Side-chain edits in an antibody Fv against a DUF4087 domain-containing protein

The target was a DUF4087 domain-containing protein from Gammaproteobacteria, and the sequence used may represent just one domain of it. The site was built mostly from strands and loops, mixing aromatic and aliphatic side chains with many charged ones. All structures and binding outcomes described here came from computational prediction rather than measurement.

Target sequence: MKYFVILVSCIIIFSLWPSWSDGPYEVYWIDGEKSLGYSLGEGAYIRRIESPRKMEANEKYISMYACPDDSCGFYYIDKTKDHQFAEASEFVFGPYTKAKFMELQQTMLLPKLDTE

Starting Fv: VH: QVQLQQSDAELVKPGASVKISCKASGYIFTNYYIHWVKQKPEQGLEWIGYINPSSGTAKYNEKFKGKATLTADKSSSTAYMQLNSLTSEDSAVYFCKMEHDFYWGQGTTLTVSS VL: DIVMTQSQKFMSTSLGNRVSVTCKASQNVGNHVAWFQQKPGQSPKTLIYSASKRFSGVPDRFTGSGSGTDFTLTINNVQSEDLAEYFCQQVYSRPLTFGGGTKLEIK

In silico complex, binder last:
Amino acid sequence: MKYFVILVSCIIIFSLWPSWSDGPYEVYWIDGEKSLGYSLGEGAYIRRIESPRKMEANEKYISMYACPDDSCGFYYIDKTKDHQFAEASEFVFGPYTKAKFMELQQTMLLPKLDTE
Amino acid sequence: QVQLQQSDAELVKPGASVKISCKASGYIFTNYYIHWVKQKPEQGLEWIGYINPSSGTAKYNEKFKGKATLTADKSSSTAYMQLNSLTSEDSAVYFCKMEHDFYWGQGTTLTVSS
Amino acid sequence: DIVMTQSQKFMSTSLGNRVSVTCKASQNVGNHVAWFQQKPGQSPKTLIYSASKRFSGVPDRFTGSGSGTDFTLTINNVQSEDLAEYFCQQVYSRPLTFGGGTKLEIK
């Protein structure tokens, strides 16, 4: 199915699709801001984190700097616990301070974010 | 099957308050924001605001700050909009809607009559 | 606040025709525009999102186009069930503002 869709849609404009993606996770625009969502296909998403600024992923986790409600912090998602019927509190963690997040990065092997 | 069921029509006097409910079913209530929209026949549609039912955080159109208060009850999968200090300008049909899938409630007609 | 202007309040057409409903934003909103259909006595429903993408289950005779400030909903091969009011909405910046609506009548 996935490869068939790619072959059928030889449309270059799809290369301009989401500015960031990792499997079902995509950054999309909704209601005046960007959000990270879990894609259900056909333009439908389950919102996971609002106002993402920086994101990195590995096979198990997504590391993120985000500013929901104009309050910034560091987050991670445990992708192994997420699915379309999951409650966000089960796999979305944060906000953390930079210092705490860097500690978690090392102890849990979270994807490294470029922080300045 | 996704459904947003709104409370019945209201007839109220000026100065009163009203609380309109929007009960969600057929999906995980906390996964989607609930928006509220006002419709007057001659004036079209106005966005009131939304609520994140997971956190309880709401955002409002500045026009409706002080007029509308949005809340959500996770245990009953119900969103609420309270309208205060009612005047005839508040007479309208009010909709709740779920973000994305664009499911809309059936609407609640509010009539403010002296 | 971003003003969304639908300059035609009423349009009348015949079955099978093509009609275009226009919407102008008071500032650049990119492609962050949705189109809604509201049939008499019903709640609105989404036709188009992201200016040009059809929502699930929407017939392909409905197409959206435009970006920036000028947007168009085109209805090809108009059917009797297309008797409705059509609204644009910008979702670029809060408050999320609607156009004034265009009522389509079908003879």

Residues are numbered sequentially along each chain, without an antibody numbering scheme, and binder residues are marked VH or VL. Each variant was made from, and compared with, the best design up to that point, called the parent sequence.

Predicted binding was first examined for VH Y33Q, and the result was a loss relative to the parent sequence. VH Tyr33, in CDR-H1, had rested against target Arg47 and Glu50 and hydrogen bonded to Glu50. With glutamine, the binder could not be placed reliably. Glutamine can form hydrogen bonds, but probably could not replace the broad surface of the ring.

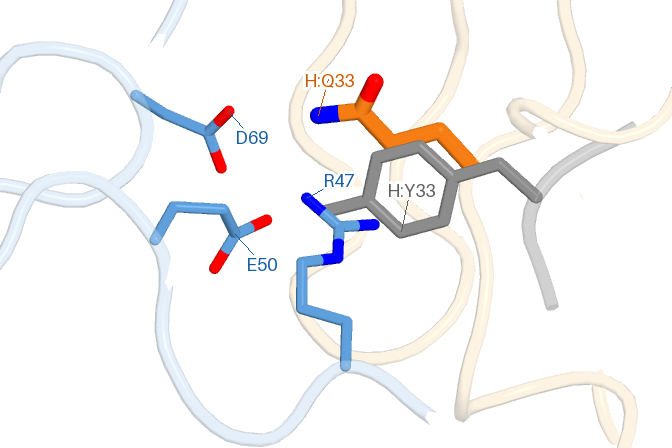
VH Y33Q near target Arg47, Glu50 and Asp69, with the old side chain in gray, the new one in orange and target residues in blue. Dashes in these pictures mark polar contacts in a single prediction; a bond that most other predictions lack is treated as absent in the text.

VH H35M left the Fv a much weaker predicted binder. VH His35, in CDR-H1, had both touched target Asp31 and hydrogen bonded to it, whereas the variant had no dependable pose. Methionine offers a carboxylate no good hydrogen bond donor, so the edit may have left Asp31 without a needed partner.

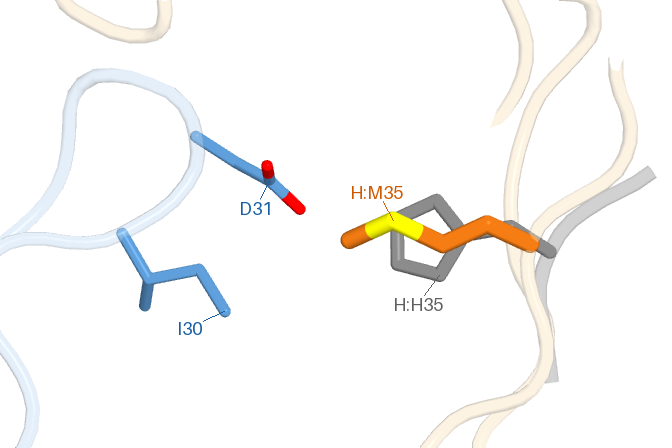
VH H35M beside target Ile30 and Asp31.

Benchmarked against the parent sequence, VH T57V ranked higher for predicted binding. In CDR-H2, threonine had only grazed target Asp69, while the similarly shaped valine settled against it. Farther away, VH Ile28 gained contact with target Ala86 and Glu87, and VH Asn31 bonded to the Ala86 backbone. Salt bridges from VH Lys59 to target Asp69 and from VL Arg94 to target Glu33 disappeared, so closer packing seems to have outweighed them. The edit was carried forward.

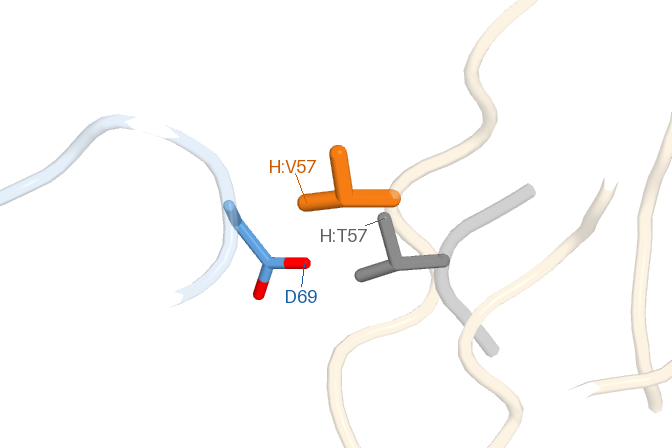
VH T57V beside target Asp69.

For VH S55D/K59P, the computed result was a loss in binding. In this parent, VH Ser55 hydrogen bonded to target Asp69, and VH Lys59 lay against Asp69 while forming a salt bridge with Asp70. Neither replacement held a contact, and the new CDR-H1 contacts around Ala86 also vanished. Adding a negative charge and removing a positive one plausibly suited this acidic loop poorly, although the two effects were not separated.

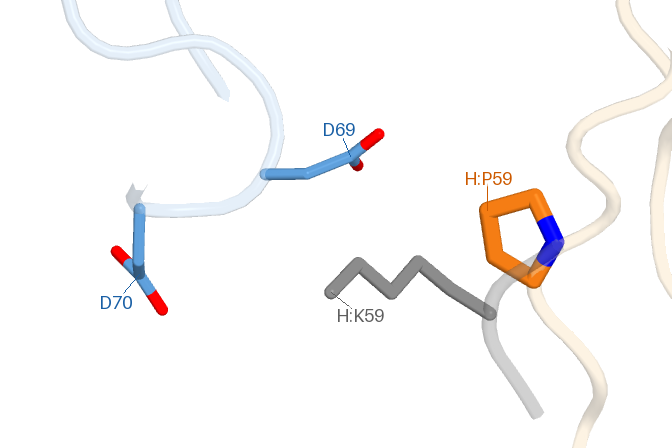
VH K59P near target Asp69 and Asp70.

VH Y32D/V57I with VL V91P made the Fv a far weaker binder in the prediction, with no trustworthy placement. VH Tyr32 had contacted target Ile46 and bonded to the Tyr45 backbone, and VH Val57 had met Asp69. VL Val91, in CDR-L3, had used its backbone to bond to target Trp29 and Gly32. Losing a ring, enlarging the valine or constraining the backbone with proline could each have contributed.

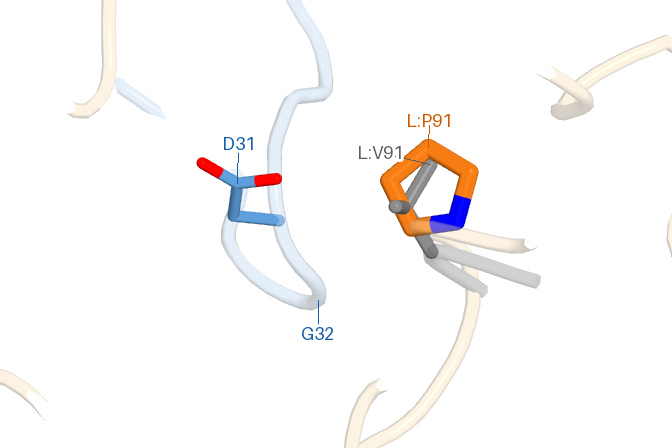
VL V91P near target Asp31 and Gly32.

VH I28V/E99D/D101Q ranked about level with the parent sequence for predicted binding. VH Val28 kept target Phe85 and Glu87 but lost Ala86. In CDR-H3, VH Asp99 preserved the glutamate's contact with target Ile30, its salt bridge with Arg47 and its proximity to the like-charged Asp31. VH Gln101 removed another negative charge near Asp31 but found no lasting partner. Any relief of repulsion brought no net gain, and the edits were not kept.

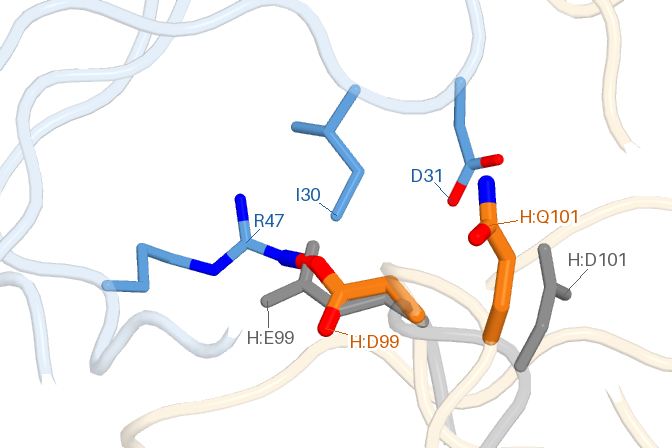
VH E99D/D101Q with target Ile30, Asp31 and Arg47.

Modelled binding for VH I28V/F102Y showed a gain over the parent sequence. VH Phe102, in CDR-H3, had made no persistent contact, but tyrosine lay against target Ala44 and hydrogen bonded to the Tyr45 backbone. VH His100 also gained a bond to the target Gly43 backbone, while VH Val28 retained only Glu87. A hydroxyl anchoring the ring to the target's backbone is an appealing explanation, though it was not tested alone. Both edits were carried forward.

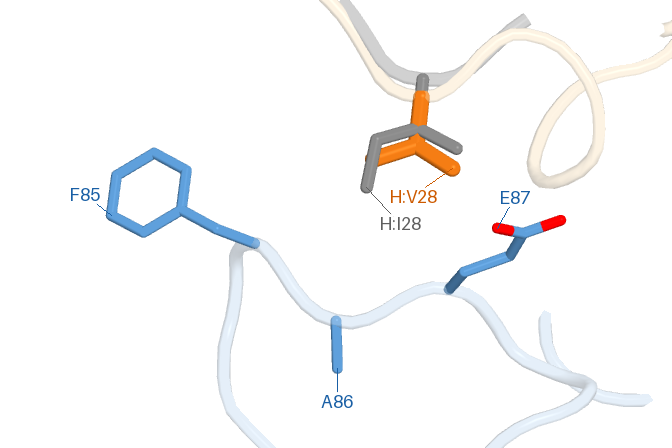
VH I28V beside target Phe85, Ala86 and Glu87.

VH Y102W with VL L96I gave a weaker predicted binder. VH Trp102 lost both of the tyrosine's contacts, with target Ala44 and the Tyr45 backbone, whereas VL Ile96 in CDR-L3 still touched Asp31 as leucine had. This pointed toward a poor fit for the larger ring without clearing the VL edit.

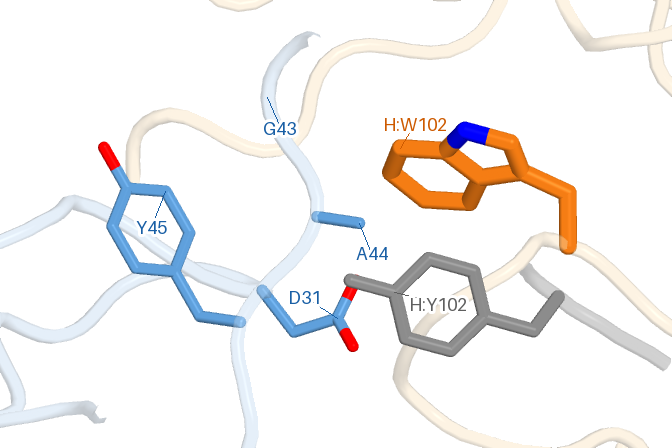
VH Y102W with target Asp31, Gly43, Ala44 and Tyr45.

Against the parent sequence, VH Y33E ranked far lower for predicted binding, and its position on the target was uncertain. Glutamate might in principle pair with target Arg47, but it removed the ring that had covered Arg47 and Glu50. It also replaced a hydrogen bond donor to Glu50 with a like charge, probably compounding the loss.

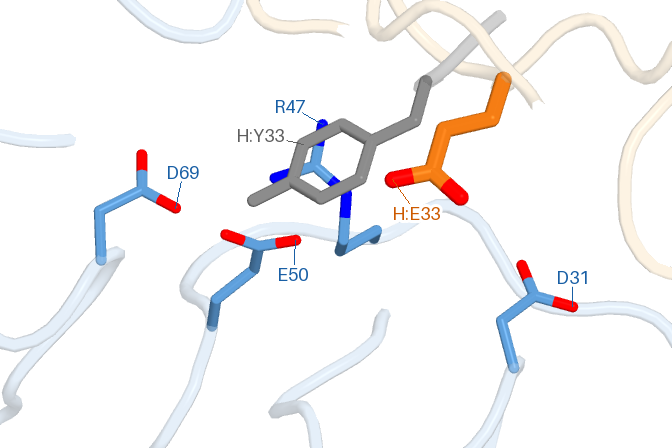
VH Y33E with target Asp31, Arg47, Glu50 and Asp69.

The computed result for VL H32Y was a loss in binding. Both histidine and tyrosine at this CDR-L1 position leaned against target Trp29, so the local contact did not explain it. Elsewhere, VH Asn52 and Ser55 lost their hydrogen bonds to target Asp69, and VH His35 lost its packing against Asp31. New bonds to target Arg48, Glu33 and the Asp31 backbone apparently did not compensate. The larger ring may have shifted the whole Fv.

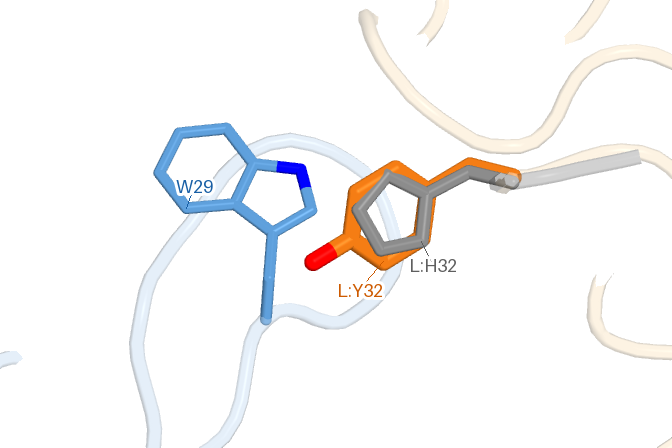
VL H32Y beside target Trp29, with the old binder laid onto the new pose.

VH V57T/H100M/Y102M left the Fv a weaker predicted binder. VH Thr57 touched target Asp69 and hydrogen bonded to it, but VH Asn52 and Ser55 lost their bonds to Asp69, and VH Lys59 its bridge to Asp70. VH Met100 kept target Ile30 and reached Ala44, yet lacked the bonds that His100 had made to Asp31 and the Gly43 backbone. VH Met102 held no contact. The combined loss of hydrogen bonds in two loops was a likely cause.

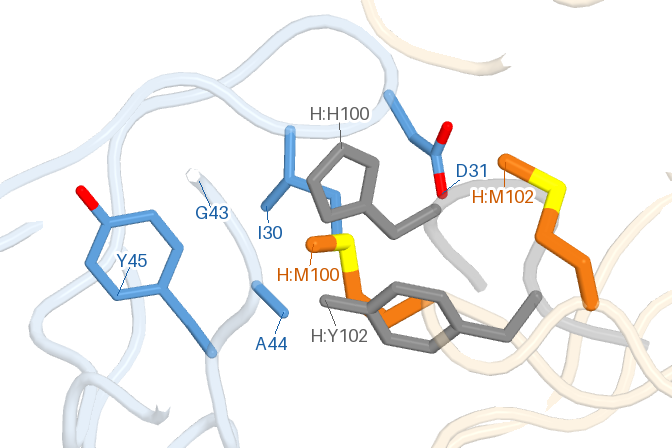
VH H100M/Y102M with target Ile30, Asp31, Gly43, Ala44 and Tyr45.

VH Y33N ranked far below the parent sequence for predicted binding. Asparagine hydrogen bonded to target Arg47, but gave up the tyrosine's packing against Arg47 and Glu50 and its bond to Glu50. VL Arg94 also lost its salt bridge with Glu50, and the VH Asn52 and Ser55 bonds to Asp69 disappeared. Together with the glutamine and glutamate variants, this suggested that polarity could not substitute for the ring's size and reach.

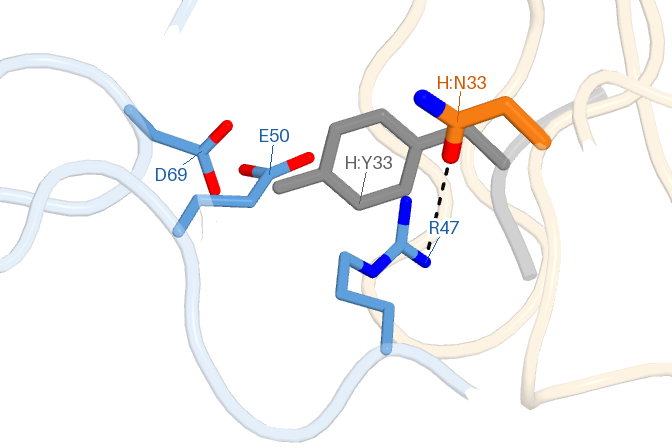
VH Y33N with target Arg47, Glu50 and Asp69.

For VH V28I/E99D/Y102M, the outcome was a large predicted loss in binding. VH Ile28 regained target Phe85, and VH Asp99 kept the glutamate's contacts, while VH Met102 lost Ala44 and the Tyr45 backbone bond. The missing tyrosine was the most visible change, but the contacts did not fully account for so large a drop.

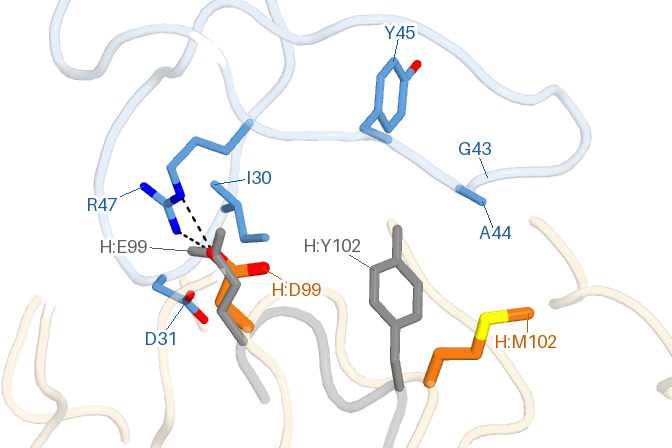
VH E99D/Y102M with target Ile30, Asp31, Gly43, Ala44, Tyr45 and Arg47.

VL R94Q/L96H produced a much weaker predicted binder that lacked a reliable pose. In CDR-L3, VL Arg94 had bonded to the target Asp31 backbone and formed a salt bridge with Glu50, while VL Leu96 had sat against Asp31. Glutamine removed a positive charge from acidic surroundings, and histidine changed the shape next to Asp31. Either could have mattered.

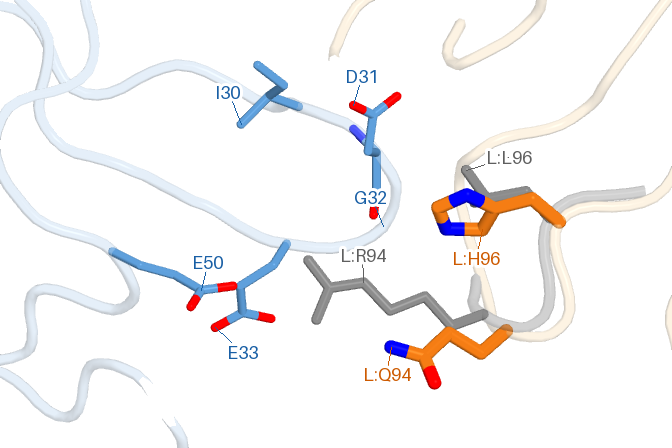
VL R94Q/L96H with target Ile30, Asp31, Gly32, Glu33 and Glu50, the variant laid onto the earlier design's pose.

Compared with the parent sequence, VH V57T/E99D/Y102F ranked lower for predicted binding. VH Phe102 still touched target Ala44 but, without the hydroxyl, made no bond to Tyr45. VH Asp99 kept Arg47 and lost Ile30. VH Thr57 again bonded to target Asp69 while VH Asn52 and Ser55 let go, hinting that the threonine competed with its neighbors. No single edit could be blamed.

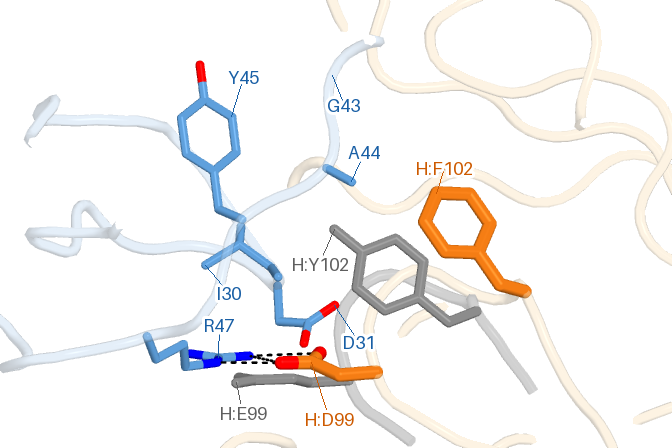
VH E99D/Y102F with target Ile30, Asp31, Gly43, Ala44, Tyr45 and Arg47.

Modelled binding for VH Y33L with VL H32K/V91R showed a large loss, and no pose could be trusted. The edits removed the VH Tyr33 ring from target Arg47 and Glu50 and the VL His32 ring from Trp29. They also put a long side chain at VL position 91, whose backbone had bonded to Trp29 and Gly32. The result fitted the earlier losses at VH position 33, but was not a clean test of leucine.

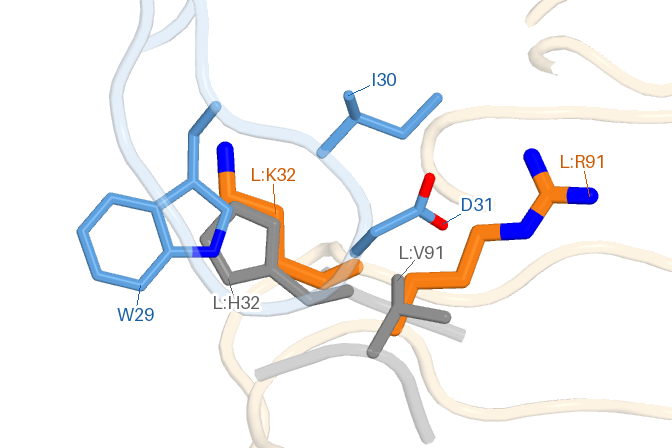
VL H32K/V91R with target Trp29, Ile30 and Asp31.

VH H100Q with VL K53I/V91G left the Fv a stronger predicted binder. VH Gln100 kept target Ile30 and traded the histidine's bonds to Asp31 and Gly43 for one to the Tyr45 backbone. VL Gly91 made backbone-to-backbone bonds with both target Asp31 and Gly32, and neighboring VL Tyr92 took over the bond to Trp29 while also resting against it. Removing the valine side chain may have let CDR-L3 fit more closely. In CDR-L2, VL Ile53 only brushed target Glu42 and Gly43, where lysine had held no contact. All three edits were carried forward, with their individual shares unknown.

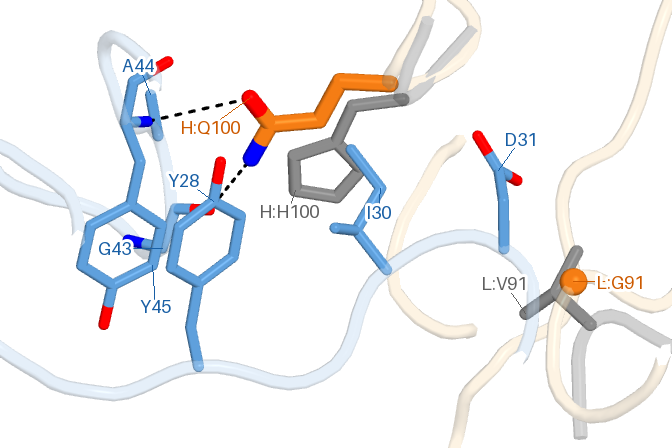
VH H100Q and VL V91G with target Tyr28, Ile30, Asp31, Gly43, Ala44 and Tyr45.

Benchmarked against this new parent sequence, VH K59N with VL G91S ranked lower for predicted binding. VH Asn59 lost the lysine's salt bridge with target Asp70. VL Ser91 kept the backbone bond to target Asp31 but not to Gly32, and VL Arg94 lost its bridge to Glu50. Both the missing charge and the added side chain were plausible causes.

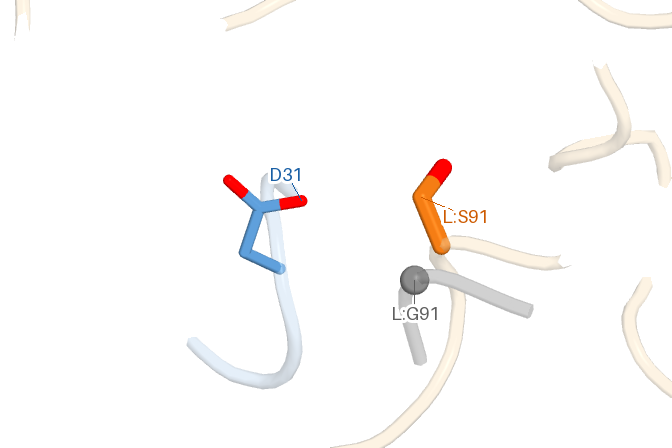
VL G91S beside target Asp31.

The best design overall therefore carried VH I28V/T57V/H100Q/F102Y and VL K53I/V91G. It ranked far above the starting Fv for predicted binding, with moderate confidence in its modelled interface.

Final Fv: VH: QVQLQQSDAELVKPGASVKISCKASGYVFTNYYIHWVKQKPEQGLEWIGYINPSSGVAKYNEKFKGKATLTADKSSSTAYMQLNSLTSEDSAVYFCKMEQDYYWGQGTTLTVSS VL: DIVMTQSQKFMSTSLGNRVSVTCKASQNVGNHVAWFQQKPGQSPKTLIYSASIRFSGVPDRFTGSGSGTDFTLTINNVQSEDLAEYFCQQGYSRPLTFGGGTKLEIK

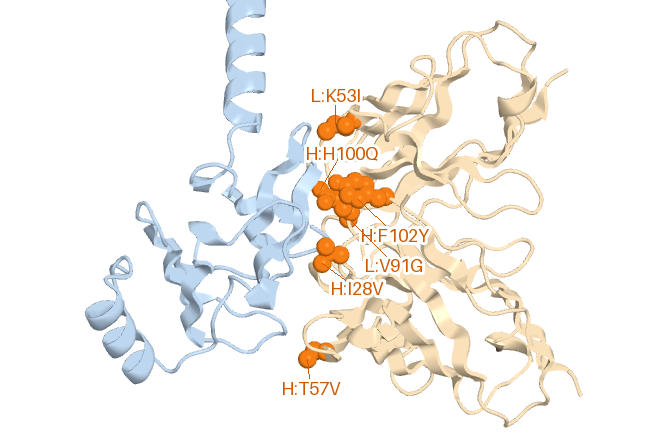
The whole final complex, with the target in pale blue, the binder in pale orange and side chains that differ from the start as orange spheres.

The predictions most clearly favored tyrosine at VH 33, across target Arg47 and Glu50, and histidine at VH 35, bonded to Asp31. Smaller polar residues at the first position and methionine at the second were costly even as single edits. Single edits also favored valine over threonine at VH 57, beside target Asp69, and histidine over tyrosine at VL 32, against Trp29.

With less certainty, because the edits came in groups, the predictions favored tyrosine at VH 102 against target Ala44, glutamine at VH 100 bonding to the Tyr45 backbone, and glycine at VL 91 beside Asp31 and Gly32. They also supported keeping an acid at VH 99 for target Arg47, and complementing the target's acids with VH Asn52 and Ser55 at Asp69, VH Lys59 at Asp70 and VL Arg94 at Glu50. The changes to avoid, on this computed evidence, were new negative charges facing those acids, loss of the positive charges paired with them, and extra bulk or rigidity where CDR-L3 met the target's backbone.